The binder covers a surface of GrdX, a protein from Clostridiaceae, where a largely nonpolar loop runs beside a helix bearing both hydrophobic and acidic side chains. The binder is a 66-residue minibinder that meets this surface with two helices and the loop between them.

Target sequence: MIERLFMVTNNPMSYEKFKESYRVIYIDGKMEDVYNRVRDEIHGGHKLLTHPLMGSVKPNETPYRTICVSEEKVKGTDADSVLLMENCIMTLRKFLSISPLPQYPESTLNDFQVIDYDLINHALE

Starting binder: SMTEEERKEIIEMSKRRLKRYQEMLEFLLQLDKEQGSGSFPGLQSDLDFFRKKIKEYKEIIRELEG

Here is the predicted structure of the unmutated complex.
Amino acid sequence: MIERLFMVTNNPMSYEKFKESYRVIYIDGKMEDVYNRVRDEIHGGHKLLTHPLMGSVKPNETPYRTICVSEEKVKGTDADSVLLMENCIMTLRKFLSISPLPQYPESTLNDFQVIDYDLINHALE
Amino acid sequence: SMTEEERKEIIEMSKRRLKRYQEMLEFLLQLDKEQGSGSFPGLQSDLDFFRKKIKEYKEIIRELEG
């Protein structure tokens, strides 16, 4: 069952490719900024449709994330989405406290962009 | 036709991406083990996708290095 969705992403490739078919909120920022925006949307009644940690090598070593949430709101909040998103935020912060995001050459950044896009595109089949 | 430099670039790119998919698969398997069943819908589909991408990049590398 395919649910109507929108995306929150800091990946410019995912933004450019998905904006033709979906509403895409682009975040000019870090993965934590994407997580924080998704958390706000969940508190607004939207449901997580993809796992926020999916596609991570380790969350502090992965610069890009695209997350899908439902366009339709539930009444109140979706408890499963709230709990999952809070756990993922705590996990990201735990890993960032150990080591910050490495500085990657542009070729590696492009690889991460492609991999993030490919993963979400596959999930949407 | 593909130049020798283009071939080397595709091999190098493919090896980088292969390593990343392998690391993502290992991380996702570890996450699944720690959380148990039911906490991540579609997990098996995601694992199958990573395995598919790993196979694809291994084939590209084999074809271009052979």
């Amino acid at each position: 069952m395919i649910e109507r969705l929108f995306m929150v992403t800091n990946n410019p490739m995912s933004y450019e490719k998905f904006k033709e078919s979906y509403r895409v909120i682009y975040i000019d920022g870090k993965m934590e900024d994407v997580y924080n925006r998704v958390r706000d949307e969940i508190h607004g009644g939207h449901k997580l449709l993809t796992h926020p940690l999916m596609g991570s090598v380790k969350p502090n070593e992965t610069p890009y994330r695209t997350i899908c949430v439902s366009e339709e709101k539930v009444k109140g909040t979706d408890a499963d989405s709230v709990l999952l998103m809070e756990n993922c935020i705590m996990t990201l912060r735990k890993f960032l406290s150990i080591s910050p995001l490495p500085q990657y050459p542009e070729s590696t950044l492009n690889d991460f962009q492609v991999i993030d896009y490919d993963l979400i595109n596959h999930a949407l089949e | 036709s593909m130049t020798e430099e283009e071939r080397k670039e595709i091999i190098e790119m493919s090896k980088r991406r292969l390593k990343r998919y392998q690391e993502m698969l290992e991380f996702l398997l570890q996450l699944d083990k720690e959380q148990g069943s039911g906490s991540f819908p579609g997990l098996q589909s995601d694992l199958d996708f990573f395995r598919k991408k790993i196979k694809e990049y291994k084939e590209i590398i084999r074809e271009l290095e052979g």

All structures and outcomes here are computed predictions, untested by experiment. Each step makes one or more replacements in the template, the best binder so far, and only a variant that outperforms it is carried forward.

## Step 1: Met24Leu

Met24, on binder helix 1, lies against target Gly55, Val57 and Ile115. How does leucine compare?

Result: Met24Leu ties with the template in silico. Leucine gives up target Ile115 but picks up Ser56, apparently an even trade.

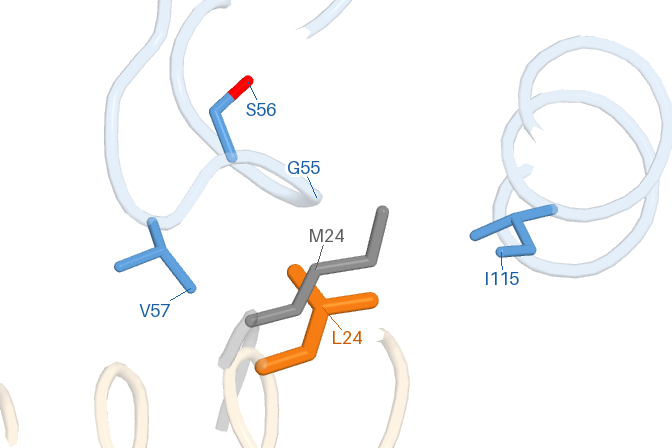
Met24Leu, with the old side chain gray, the new one orange, and target Gly55, Ser56, Val57 and Ile115 blue. These views use one predicted model apiece and draw its polar contacts as dashes; the discussion ignores those that don't recur across predictions.

## Step 2: Arg17Lys/Phe50Tyr

What follows from a conservative replacement on each binder helix?

Result: Arg17Lys/Phe50Tyr underperforms in silico. In the template, Arg17 forms a salt bridge with target Asp111, and Phe50 touches target Leu119. The variant cannot be placed reliably, and neither replacement can be singled out.

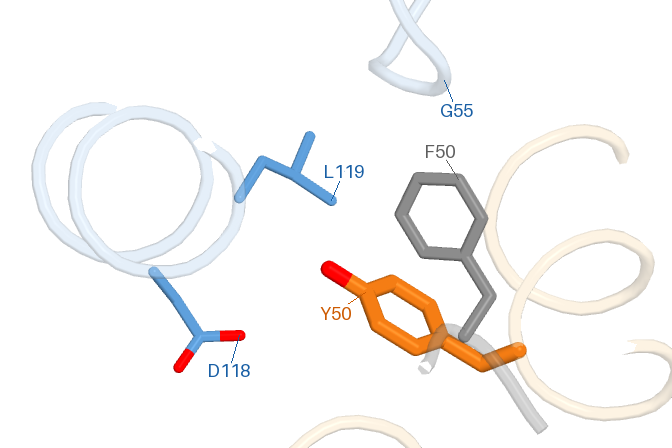
Phe50Tyr beside target Gly55, Asp118 and Leu119.

## Step 3: Arg17Val

What if Arg17 alone changes, to valine?

Result: Arg17Val underperforms the template in silico, with no dependable binding pose. Losing the salt bridge to target Asp111 is a likely cause, and valine also favors helices less.

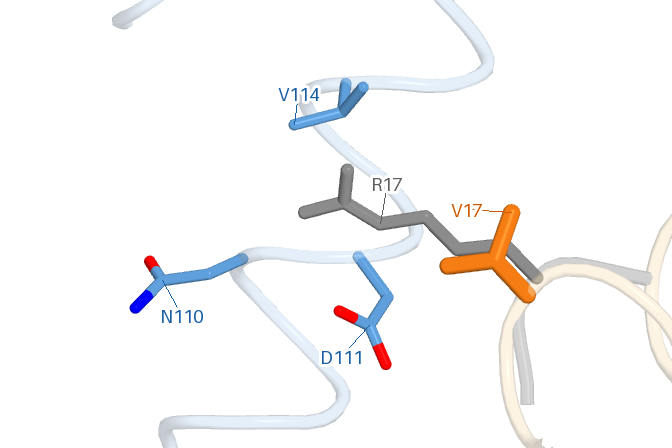
Arg17Val near target Asn110, Asp111 and Val114.

## Step 4: Phe49His

Phe49, on binder helix 2, rests on target Asp118, Leu119 and His122. How does a polar ring fare?

Result: Phe49His outperforms the template in silico and is kept. Histidine loses Leu119 but hydrogen-bonds to Asp118, which probably suits that carboxylate better than a nonpolar ring does.

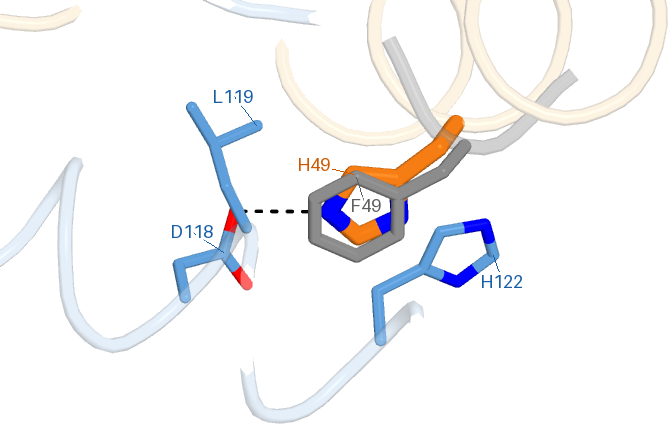
Phe49His with target Asp118, Leu119 and His122.

## Step 5: Arg20Ile

Arg20, on binder helix 1, sits over target Phe112 and Ile115. What does isoleucine do there?

Result: By a wide margin, Arg20Ile outperforms in silico, and the variant becomes the template. Isoleucine touches the same hydrophobic residues, presumably without the cost of partly burying a charge. Binder Arg17 also gains contact with target Ile115.

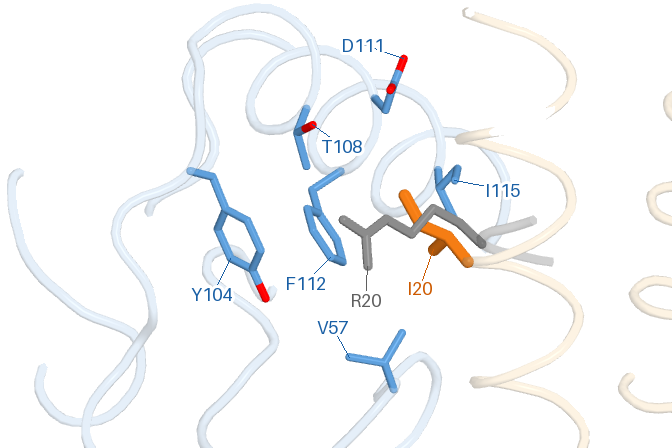
Arg20Ile among target Val57, Asp111, Phe112 and Ile115.

## Step 6: Ile20Lys

How does lysine fare at the same position?

Result: Ile20Lys greatly underperforms in silico. Lysine still reaches target Phe112 and Ile115, suggesting that the trouble is the return of charge to a nonpolar patch. Binder Arg17, Glu23 and Met24 also lose some packing.

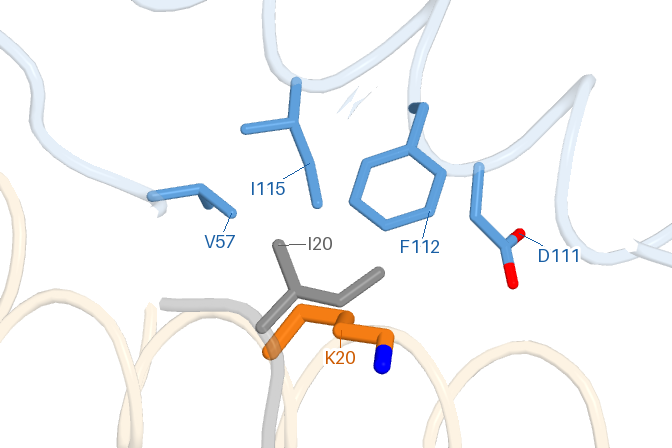
Ile20Lys facing target Val57, Asp111, Phe112 and Ile115.

## Step 7: Leu43Tyr

Leu43, on binder helix 2, makes no lasting contact with the target. Does a larger residue matter?

Result: Leu43Tyr is level with the template in silico and is set aside. Tyrosine only grazes target Met54. Elsewhere, binder Ile20 and Phe27 gain target Val57, while binder His49 loses its packing against target Asp118.

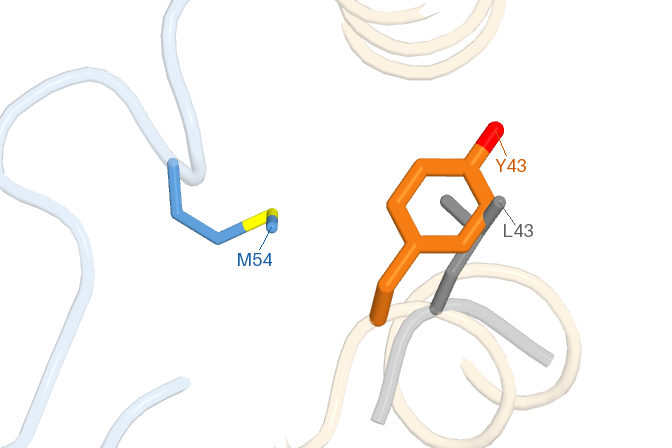
Leu43Tyr next to target Met54.

## Step 8: Arg16Lys/Met24Ile

What happens when two helix 1 residues change shape but keep their chemical class?

Result: In silico, Arg16Lys/Met24Ile underperforms badly. Lys16 retains the salt bridge to target Asp111 and hydrogen-bonds to Ser107 and Thr108, whereas Ile24 loses methionine's contacts with target Ser56, Ile115 and Leu119. The lost packing is a plausible cause, but neither replacement is tested alone.

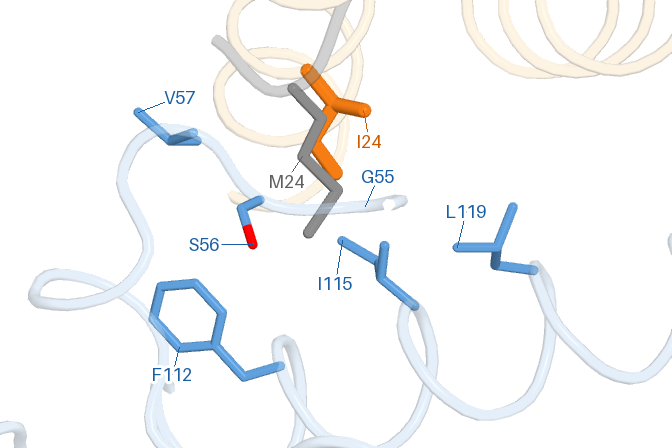
Met24Ile amid target Gly55, Ser56, Val57, Ile115 and Leu119.

## Step 9: Arg16Tyr/Phe40Thr

What comes of adding a ring at position 16 and removing one from the binder's loop?

Result: Arg16Tyr/Phe40Thr underperforms heavily in silico, and its placement is uncertain. Tyrosine cannot form a salt bridge with target Asp111, and threonine offers less surface than Phe40 lays on target His51 and Met54. Either loss could matter.

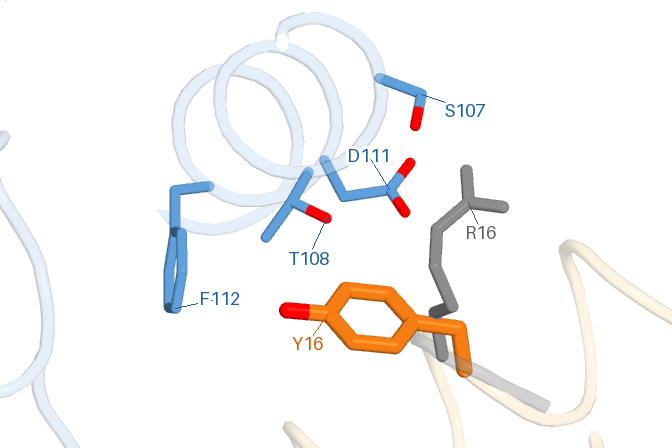
Arg16Tyr near target Ser107, Thr108, Asp111 and Phe112.

## Step 10: Glu23His

Glu23, on binder helix 1, touches target Val57 and lies near the like charge of target Glu61. What does histidine change?

Result: Glu23His matches the template in silico. The Val57 contact persists, and any repulsion relieved seems minor.

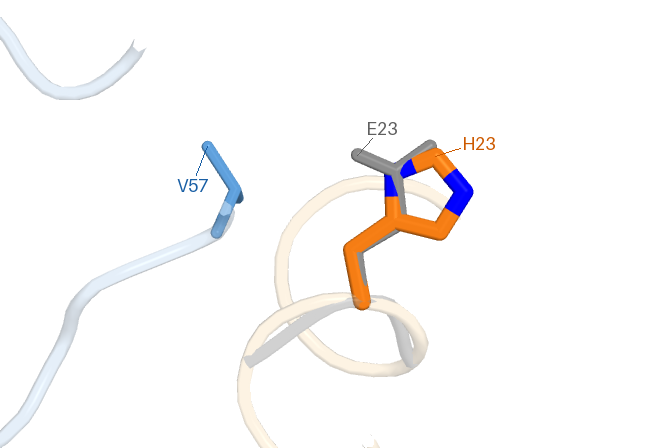
Glu23His beside target Val57.

## Step 11: Ile20Asp

How does a negative charge fare at binder position 20?

Result: Ile20Asp severely underperforms in silico, yielding no trustworthy pose. Aspartate would bring charge to target Phe112 and Ile115, close to acidic Asp111. Together with arginine and lysine, it points to a preference for a nonpolar residue.

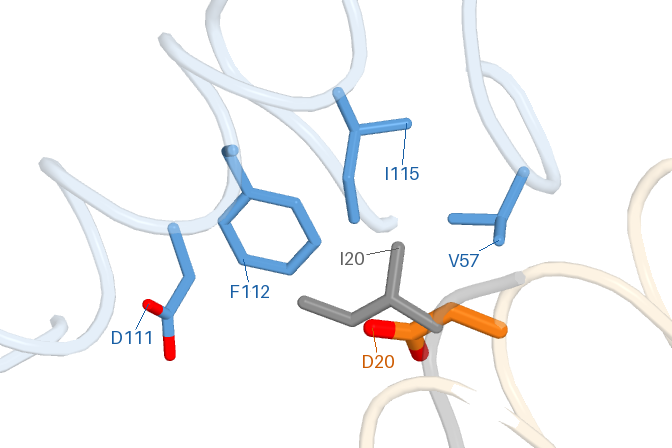
Ile20Asp with target Val57, Asp111, Phe112 and Ile115.

## Step 12: Ser45Asp

Ser45, on binder helix 2, hydrogen-bonds to target His122. What is the effect of aspartate?

Result: Ser45Asp makes no clear difference in silico. The backbone hydrogen bond disappears, but aspartate still bonds to His122, which may be enough.

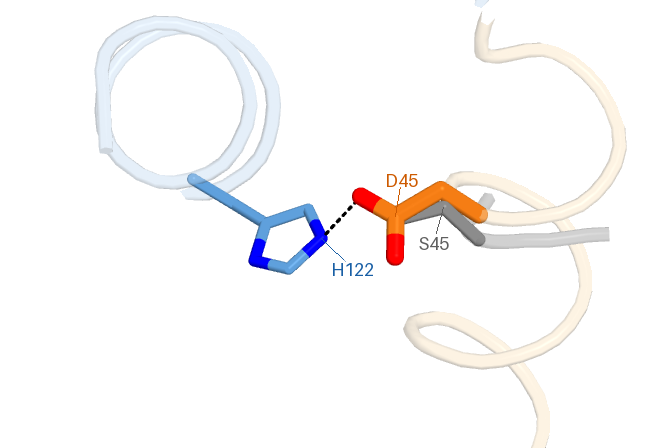
Ser45Asp next to target His122.

## Step 13: Phe27Pro

Phe27, on binder helix 1, covers Ser56 and Pro59 of the target loop. What does proline do?

Result: Phe27Pro underperforms by a large margin in silico. Proline touches only target Val57, and binder Met24, Leu31 and Asp46 lose contacts with the target loop. Lacking a backbone amide hydrogen, proline probably distorts the helix too.

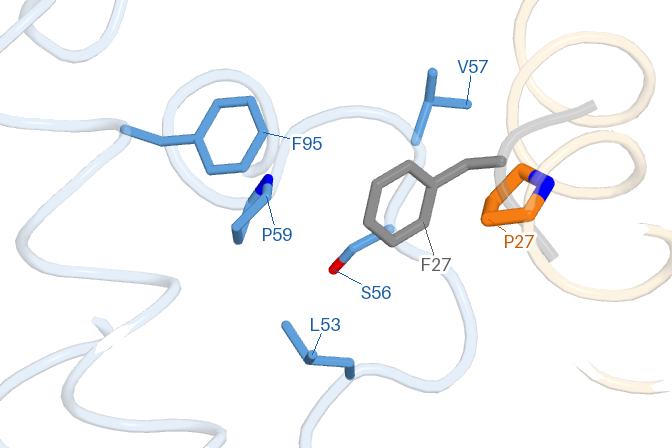
Phe27Pro among target Leu53, Ser56, Val57, Pro59 and Phe95.

## Step 14: Phe27Leu

And leucine in place of the same ring?

Result: Phe27Leu underperforms in silico, though less than proline does. Leucine suits a helix and keeps target Ser56 but misses Pro59, so the ring's reach appears to count.

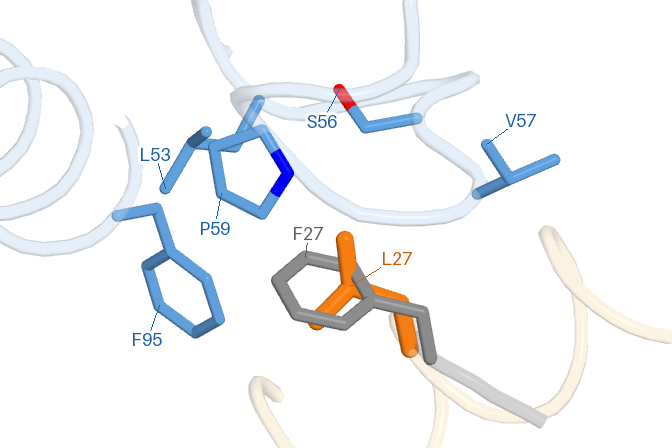
Phe27Leu with target Leu53, Ser56, Val57, Pro59 and Phe95.

## Step 15: Arg17Trp

How does a large aromatic residue compare with binder Arg17?

Result: Arg17Trp strongly underperforms in silico, and no reliable complex emerges. Arginine pairs with target Asp111 while lying along Val114 and Ile115, a combination that bulky, uncharged tryptophan is unlikely to reproduce.

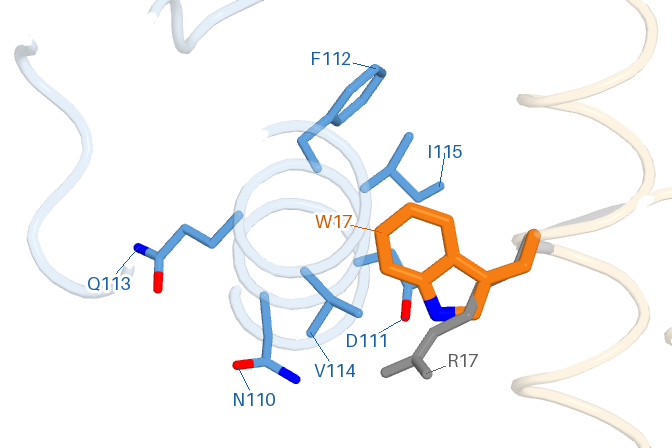
Arg17Trp, laid onto the template's pose, near target Asp111, Val114 and Ile115.

## Step 16: Glu23Leu

What if binder position 23 becomes hydrophobic?

Result: Glu23Leu and the template are about equal in silico. Like glutamate and histidine, leucine touches target Val57, so this position seems tolerant.

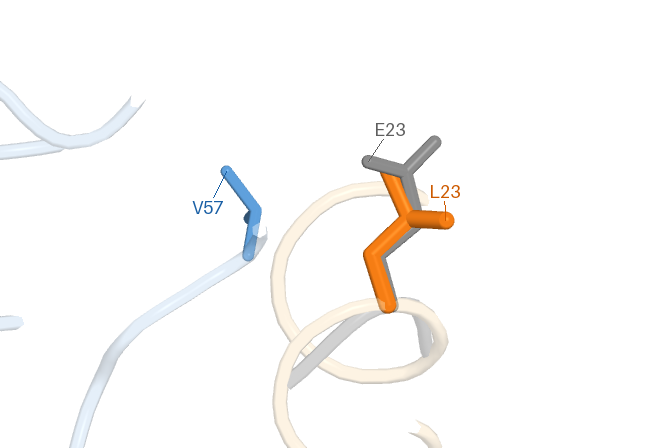
Glu23Leu beside target Val57.

## Step 17: Leu28Ala/Leu43Tyr

Leu28, on binder helix 1, contacts target Met54. What happens if it shrinks while binder Leu43 grows?

Result: Leu28Ala/Leu43Tyr outperforms the template in silico, and both replacements are kept. Ala28 and Tyr43 both rest against Met54, and binder Gln35 gains a hydrogen bond to target Asn87. Leu43Tyr alone is neutral, so alanine may make room for the ring, although Leu28Ala is never tested separately.

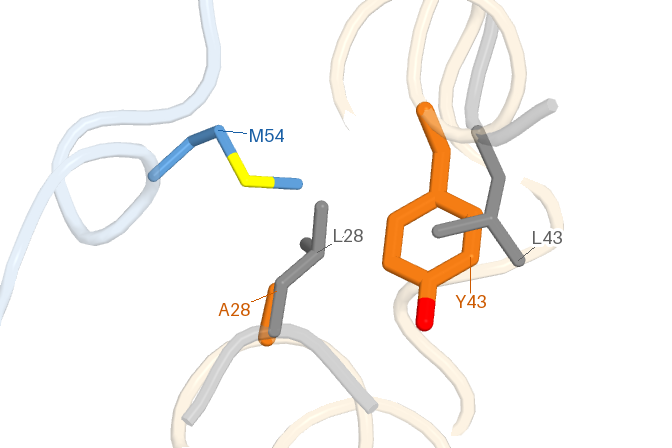
Leu28Ala/Leu43Tyr around target Met54.

## Step 18: Asp46Ala

Asp46, on binder helix 2, touches target Met54 and Leu119. What does trimming it do?

Result: Asp46Ala performs on a par with the template in silico. Alanine keeps Met54, and binder His49 takes up the Leu119 contact, perhaps compensating.

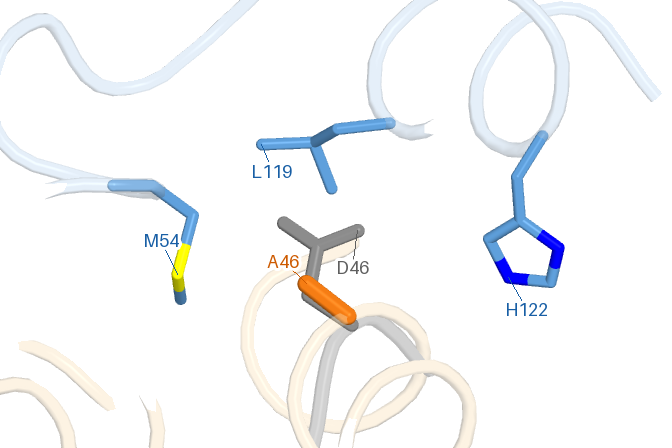
Asp46Ala with target Met54, Leu119 and His122.

## The overall best design

The best design carries Arg20Ile/Leu28Ala/Leu43Tyr/Phe49His. It far outperforms the starting binder in silico, and its interface is predicted with confidence.

Final binder: SMTEEERKEIIEMSKRRLKIYQEMLEFALQLDKEQGSGSFPGYQSDLDHFRKKIKEYKEIIRELEG

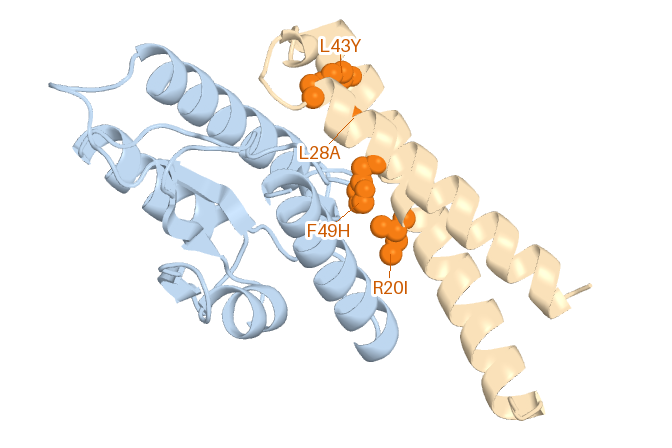
The whole final complex, with the target pale blue, the binder pale orange, and side chains that differ from the start as orange spheres.

## What this target wants

Along the target helix, the predictions favor a nonpolar binder residue such as Ile20 over target Phe112 and Ile115, with binder Arg16 and Arg17 pairing with target Asp111. Farther along, they favor a hydrogen-bonding ring, binder His49, beside target Asp118.

Over the target loop, they favor hydrophobic cover: binder Met24 or leucine on target Gly55 and Val57, aromatic Phe27 reaching target Pro59, and small Ala28 together with Tyr43 around target Met54. Binder positions 23, 45 and 46 tolerate the replacements tried.

The predictions disfavor charge at binder position 20, valine or tryptophan at 17, and leucine or especially proline at 27. Binder Arg16, Phe40 and Phe50 are prudent to retain, and isoleucine at 24 to avoid, though that evidence comes only from paired replacements.